A phenylalanine near the start of a helix is the landmark of this site on the target, a flavodoxin-like domain-containing protein from Burkholderiaceae.

Target sequence: MSAPSRILVVFYSRSETTAEFAGRLAAELDGDYERLQEVDFGRRAGPFGFLRSILDVVRKRPAHLRPMTHALANYDVVLVGTPVWAARASTPVATWLAQHGHEVRATAFFCTMGARGSEDTFAQMQQLAHRAPLATCAISARDMQRDVAVEKVARFVLAIKDALAAREREVVVR

Starting minibinder, 79 residues: SKEDDVYEALEKAKSGDRKYKRRVIKWAKALVDIADDDEDEDDFEDFEDEDIDFFLEAFAKAFESASPEKKRRVLESLR

A model of the two together, with the target as the first chain:
Amino acid sequence: MSAPSRILVVFYSRSETTAEFAGRLAAELDGDYERLQEVDFGRRAGPFGFLRSILDVVRKRPAHLRPMTHALANYDVVLVGTPVWAARASTPVATWLAQHGHEVRATAFFCTMGARGSEDTFAQMQQLAHRAPLATCAISARDMQRDVAVEKVARFVLAIKDALAAREREVVVR
Amino acid sequence: SKEDDVYEALEKAKSGDRKYKRRVIKWAKALVDIADDDEDEDDFEDFEDEDIDFFLEAFAKAFESASPEKKRRVLESLR
């Protein structure tokens, strides 16, 4: 019997929507939890902050992130969560993946969105991470209103556990 | 009015007109106090119509919420 896989949930959340799902996932997977923080606190607040956030995505401007408090080398899987901004990952998450995606052993992606944009977002995240995720989960505003989000999170957790079990079998055979 | 010019430009930008897309982007940068940079031309080249519409709606909402003085400065910056 091997030790349980160590899981970190890394995310950005302008409001609390993405943060809530990140917390649920950390609890369900018995993992650690880290919210990405920017040096310039408050930059994204209000209608001007929202417009600025869209402009950052369109202009492909990197974020200035505060250092992480968790060492990535300690984890077998990093779940990366983002709100969808103009069919792309939020700028903090895109910046983080560009800087650290190659350092992690395995990833899984989740996003929160209004109605659409997850496919383009996950494609971007995969490109930045230079690897396919173990699983993906997109949670729309409708999913949250109809309590469908709980079922989606449960399926996502199971998909991650199944993928980790398959990887463990592969390592043992080698 | 000069504000009507903004909404007319938004309609033309929605139709795909590069000149008006560029104009709205410059107004958006001015509205949020971001320095204009010629390297930012064609920012929306790789984006679908729905993503451009999303940006244009974000701009319209921010512009409507801006003070009259801020609106005036934005419009004057690109006369």

That phenylalanine, F48, belongs to a hydrophobic stretch running through target F50, L51, I54, L55 and V58, with arginines nearby. The binder meets it with its second, third and fourth helices. All structures and binding changes here come from computation, and none has been checked by experiment. Each candidate makes replacements in the parent, the best binder so far.

## Candidate 1: L31F and D40Q

The L31F and D40Q variant is predicted to bind far less strongly than the parent. Binder L31 originally rests against target F48, and binder D40 forms a salt bridge with target R59. The variant cannot be placed reliably; crowding by the ring or loss of the charge could be responsible.

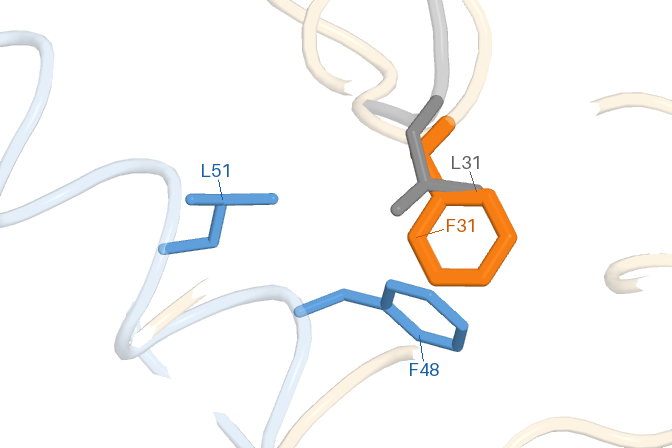
L31F, with the old side chain gray, the new one orange, and target F48 and L51 blue. Throughout, dashed lines are the polar contacts of just the one model drawn; the text goes by what most predictions agree on, which may be fewer bonds.

## Candidate 2: F54Y

F54Y tightens the binder's predicted hold. Tyrosine keeps this fourth-helix position against target F50 and I54 and also reaches W85 and A86, plausibly because its hydroxyl extends the ring toward that loop. Binder D51 and A58 gain contact with target A86 and L51, respectively. F54Y is carried forward.

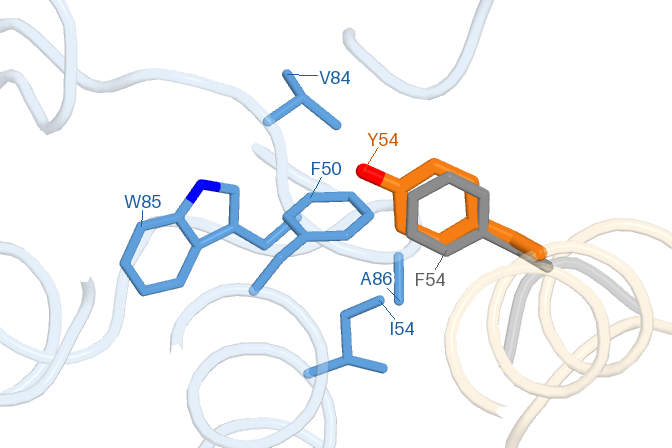
F54Y beside target F50, I54, W85 and A86.

## Candidate 3: Y54R

Applied to the new parent, Y54R strongly disfavors computed binding, and no dependable pose emerges. Phenylalanine and tyrosine both lie against target F50 and I54, a nonpolar surface that probably suits a ring better than a flexible, charged chain.

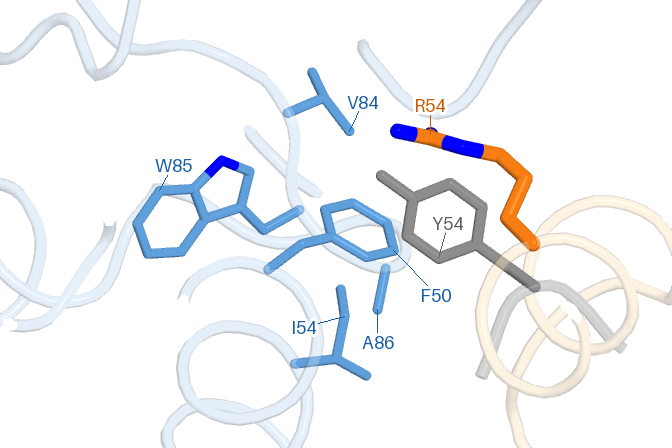
Y54R beside target F50, I54, W85 and A86.

## Candidate 4: E48W

The E48W variant is expected to bind about as strongly as the parent. The loop glutamate only grazes target R116, and tryptophan finds no lasting partner. Changes elsewhere may cancel: binder D43 gains a salt bridge to target K60, while binder D51 loses one to target R116. The parent stays.

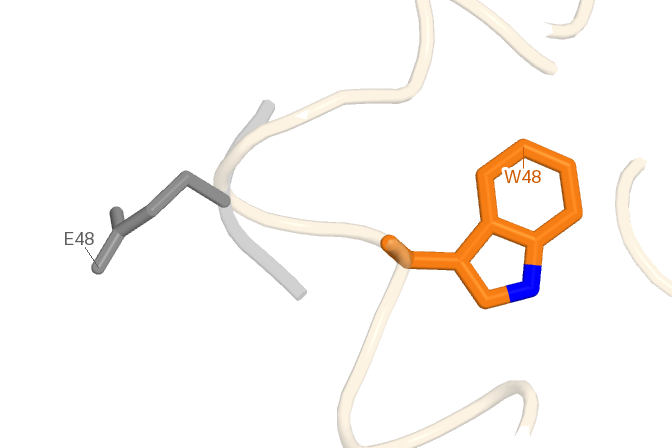
E48W, with the old binder laid onto the new pose and no target residue close enough to draw.

## Candidate 5: F47S

F47S leaves the modelled hold far looser. Binder F47 reaches from a loop to target V57, V58, A86 and R88. Small, polar serine presumably cannot fill that space, and the binder's placement becomes uncertain.

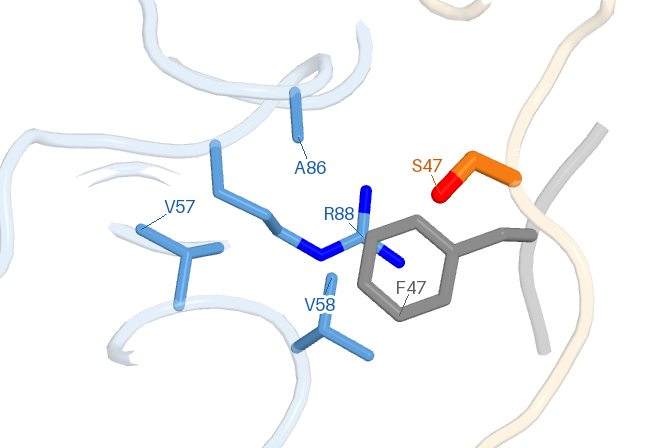
F47S among target V57, V58, A86 and R88.

## Candidate 6: A28V

A28V is predicted to disfavor binding heavily. In the parent, this second-helix alanine sits against target L51 and L55. The variant yields no trustworthy complex, suggesting too little room for a branched side chain, which is also less comfortable in a helix.

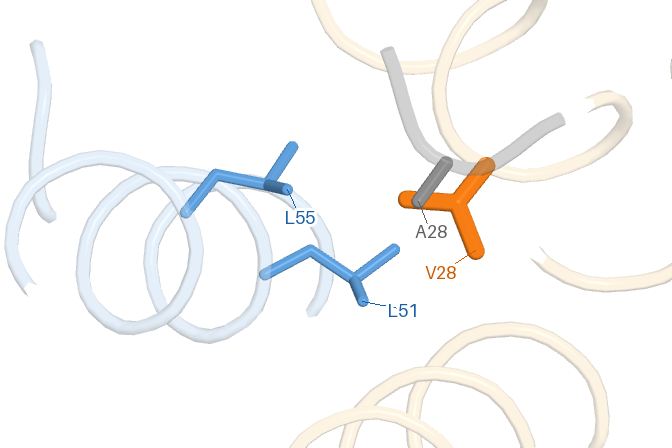
A28V facing target L51 and L55.

## Candidate 7: K29Y and E48D

With K29Y and E48D, computed binding roughly matches the parent's. Binder K29 holds a positive charge near target R59; tyrosine removes that repulsion, touches target L55 and hydrogen-bonds to R59. Binder D48 forms a salt bridge with target R116. The contacts that binder D51 and A58 gained with F54Y disappear, perhaps offsetting these additions. Neither replacement is kept.

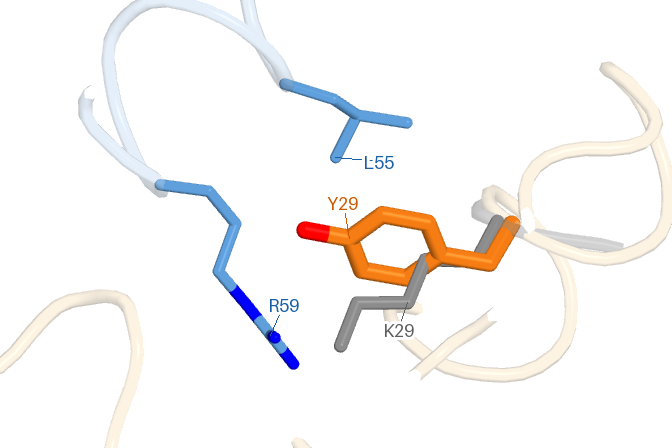
K29Y beside target L55 and R59.

## Candidate 8: I34K

I34K greatly loosens the predicted hold. The loop isoleucine lies against target L55 and R59, whereas lysine makes no steady contact. A positive charge seems poorly suited beside a leucine and an arginine.

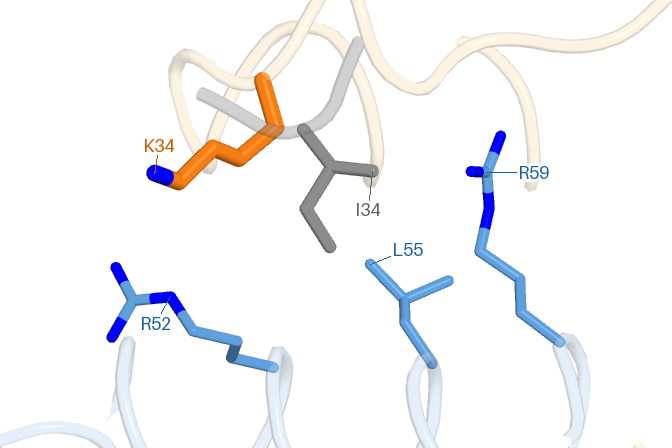
I34K near target R52, L55 and R59.

## Candidate 9: K29G and F47L

Together, K29G and F47L strongly disfavor modelled binding, leaving no reliable pose. Glycine removes the charge near target R59 but may destabilize the binder's second helix, and leucine may not replace the ring against target V57, V58, A86 and R88. Their effects cannot be separated.

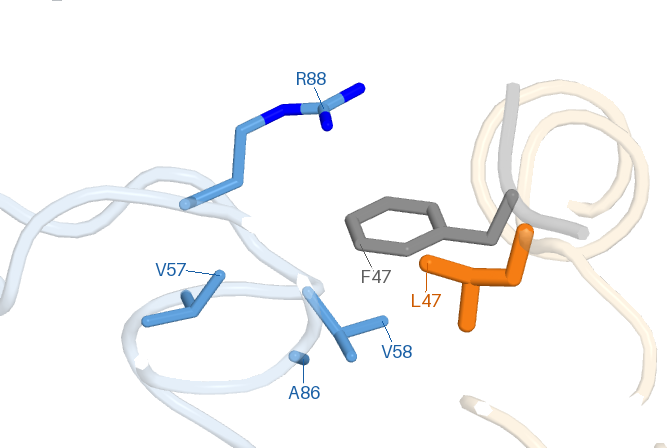
F47L among target V57, V58, A86 and R88.

## Candidate 10: A66L

The A66L variant is predicted to bind much more weakly than the parent. Binder A66, in a loop, touches target F48. With leucine the complex is uncertain, perhaps because the target's ring already fills the available space.

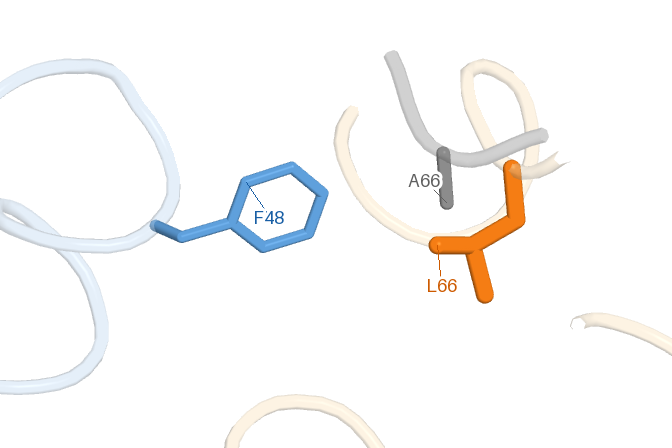
A66L beside target F48.

## Candidate 11: D36E and D43E

D36E and D43E leave the computed hold tighter. Each lengthens an acidic side chain by one carbon. Binder loop position 36 has no steady target contact before or after, and third-helix position 43 stays against target V58, so the contacts do not explain the gain. Both are carried forward.

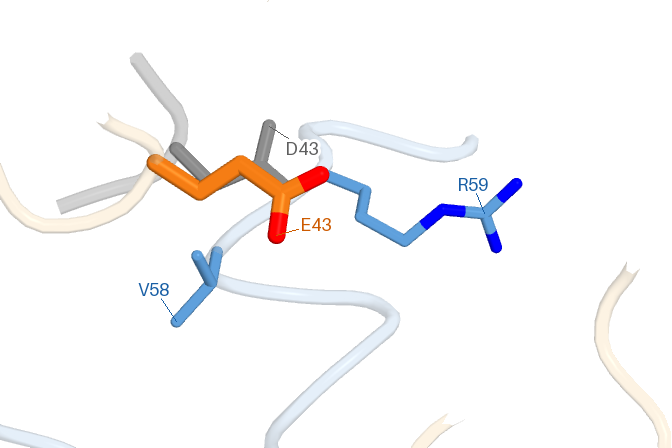
D43E near target V58 and R59.

## Candidate 12: I25K

Applied to this parent, I25K is expected to disfavor binding severely. Binder I25, in the second helix, has no lasting target contact, yet the lysine variant cannot be positioned with confidence. The isoleucine may support the binder's own fold.

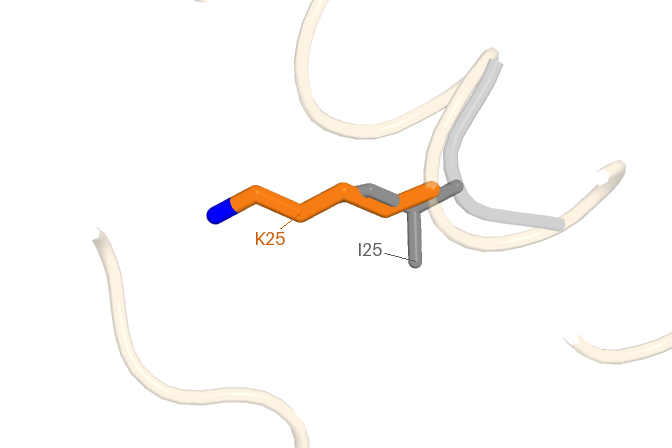
I25K, with no target residue close enough to draw.

## Candidate 13: F59Y and A62M

The F59Y and A62M variant has far weaker predicted binding. In the parent's fourth helix, F59 meets target L51, and A62 nestles among target P47, F48 and L51. No credible pose remains; a buried hydroxyl, methionine's bulk or both could be the cause.

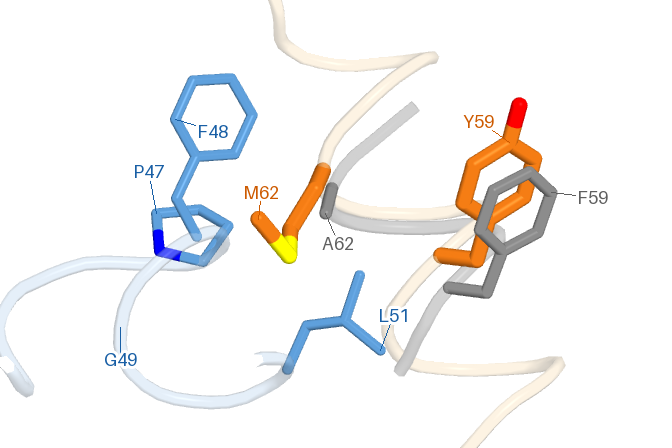
A62M and F59Y, laid onto the parent's pose, near target P47, F48 and L51.

## Candidate 14: F47V and E50R

F47V and E50R make the modelled hold much looser, and the binder shifts. Valine only brushes target V58, giving up the ring's broad contact. Binder position 50 leaves target R116, and its arginine pairs with target D120 but approaches the like-charged R88. Either replacement could contribute.

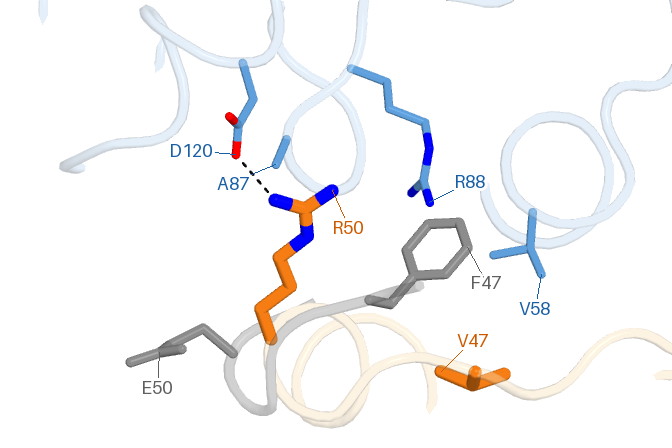
F47V and E50R near target V58, R88 and D120, with the old binder laid onto the new pose.

## Candidate 15: F47I

F47I disfavors predicted binding. Isoleucine scarcely reaches target V58 and loses V57, A86 and R88, while binder D46 loses a backbone hydrogen bond to target R88. Alongside the serine result, this suggests that the ring's size and shape matter as well as its hydrophobicity.

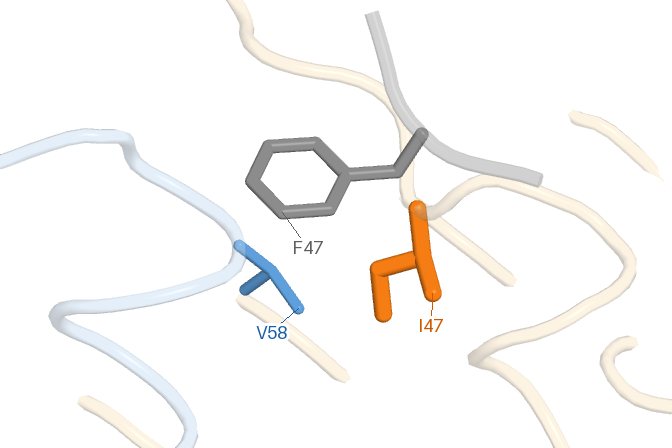
F47I near target V58, with the old binder laid onto the new pose.

## Candidate 16: A58I

The A58I variant is computed to bind far less strongly than the parent. This fourth-helix position still touches target F50 and L51, but binder Y54 loses target I54, and binder D51 loses target A86. The added bulk may wedge these neighbors away, a cost that new salt bridges elsewhere apparently do not repay.

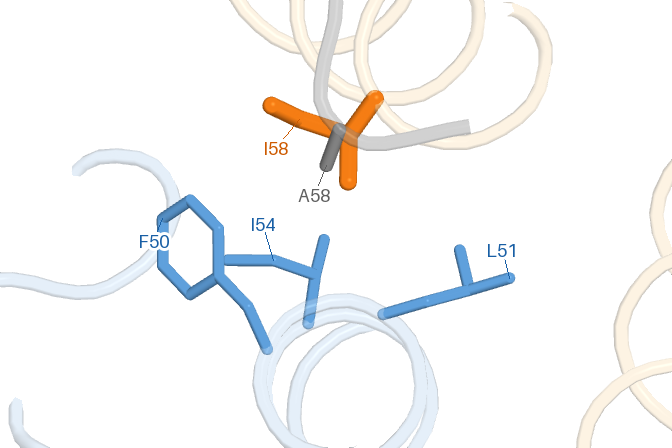
A58I facing target F50, L51 and I54.

## Candidate 17: F55L

F55L leaves the predicted hold tighter. The fourth-helix phenylalanine touches target L51, I54 and L55; leucine keeps the latter two and trades L51 for V58. Binder D40 and E43 gain salt bridges to target R59, although binder E43 and F44 lose target V58. The smaller hydrophobic side chain may let the helices settle more favorably. F55L is carried forward.

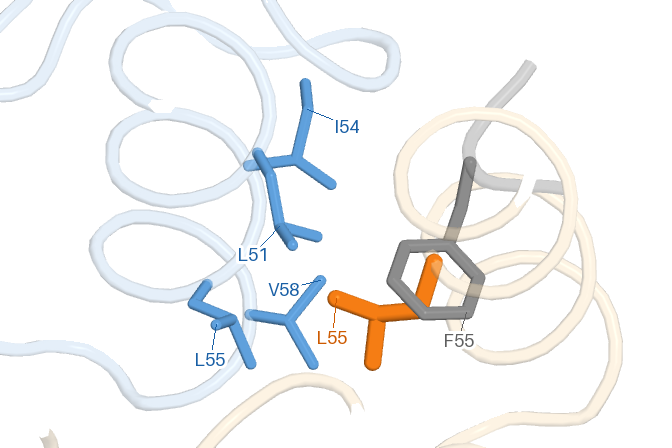
F55L among target L51, I54, L55 and V58.

## Candidate 18: L31W and A58S

L31W with A58S strongly disfavors computed binding, and no convincing complex forms. Binder L31 lies against target F48 and L51, where tryptophan may be too large. Binder A58 faces target F50, L51 and I54, where serine may be too polar. Neither is tested alone.

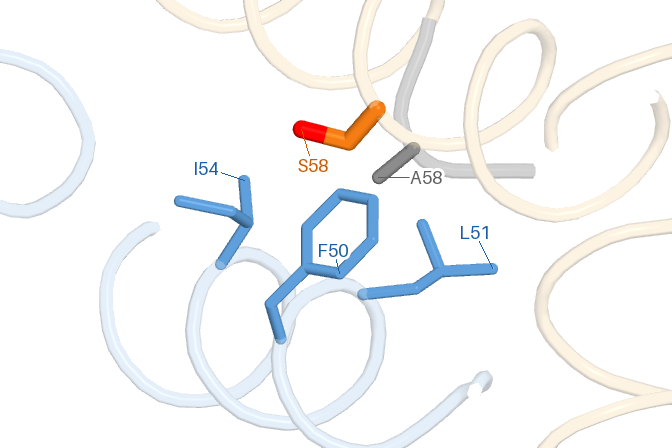
A58S facing target F50, L51 and I54.

## What the target wants

The best design is candidate 17, carrying D36E, D43E, F54Y and F55L. Its interface is modelled with confidence, and it is predicted to bind far better than the starting binder.

Final sequence: SKEDDVYEALEKAKSGDRKYKRRVIKWAKALVDIAEDDEDEDEFEDFEDEDIDYLLEAFAKAFESASPEKKRRVLESLR

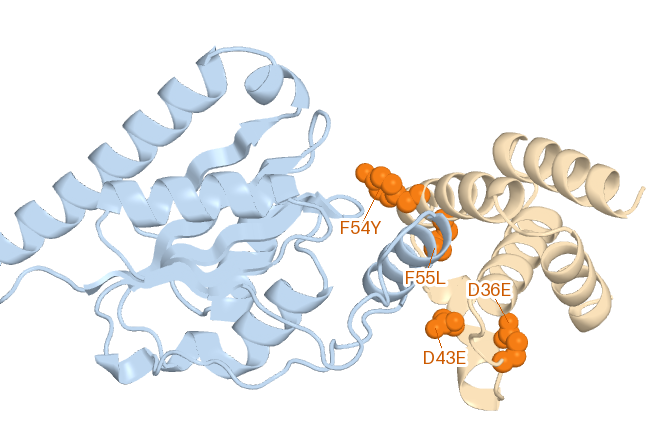
The final complex, with the target pale blue, the binder pale orange and the replaced side chains as orange spheres.

The predictions favor a closely fitted hydrophobic face. Binder L31, V32 and F59 gather around target F48 and L51, with alanines at binder positions 28, 58, 62 and 66. Enlarging 28, 58 or 66 alone is very costly; the evidence at 62 comes only from a paired replacement.

Farther along the target helix, they favor binder isoleucine at 34, phenylalanine at 47 and leucine at 55. Binder position 54 does best with tyrosine, which in the final complex rests on target A86. At the rim, acidic binder residues 40, 43 and 51 pair with target R59, R61 and R88, though extra salt bridges do not guarantee better predicted binding.

The predictions argue against crowding the alanine positions, removing the ring at binder 47, or putting a positive charge at binder 34, 54 or even 25, which makes no steady contact with the target.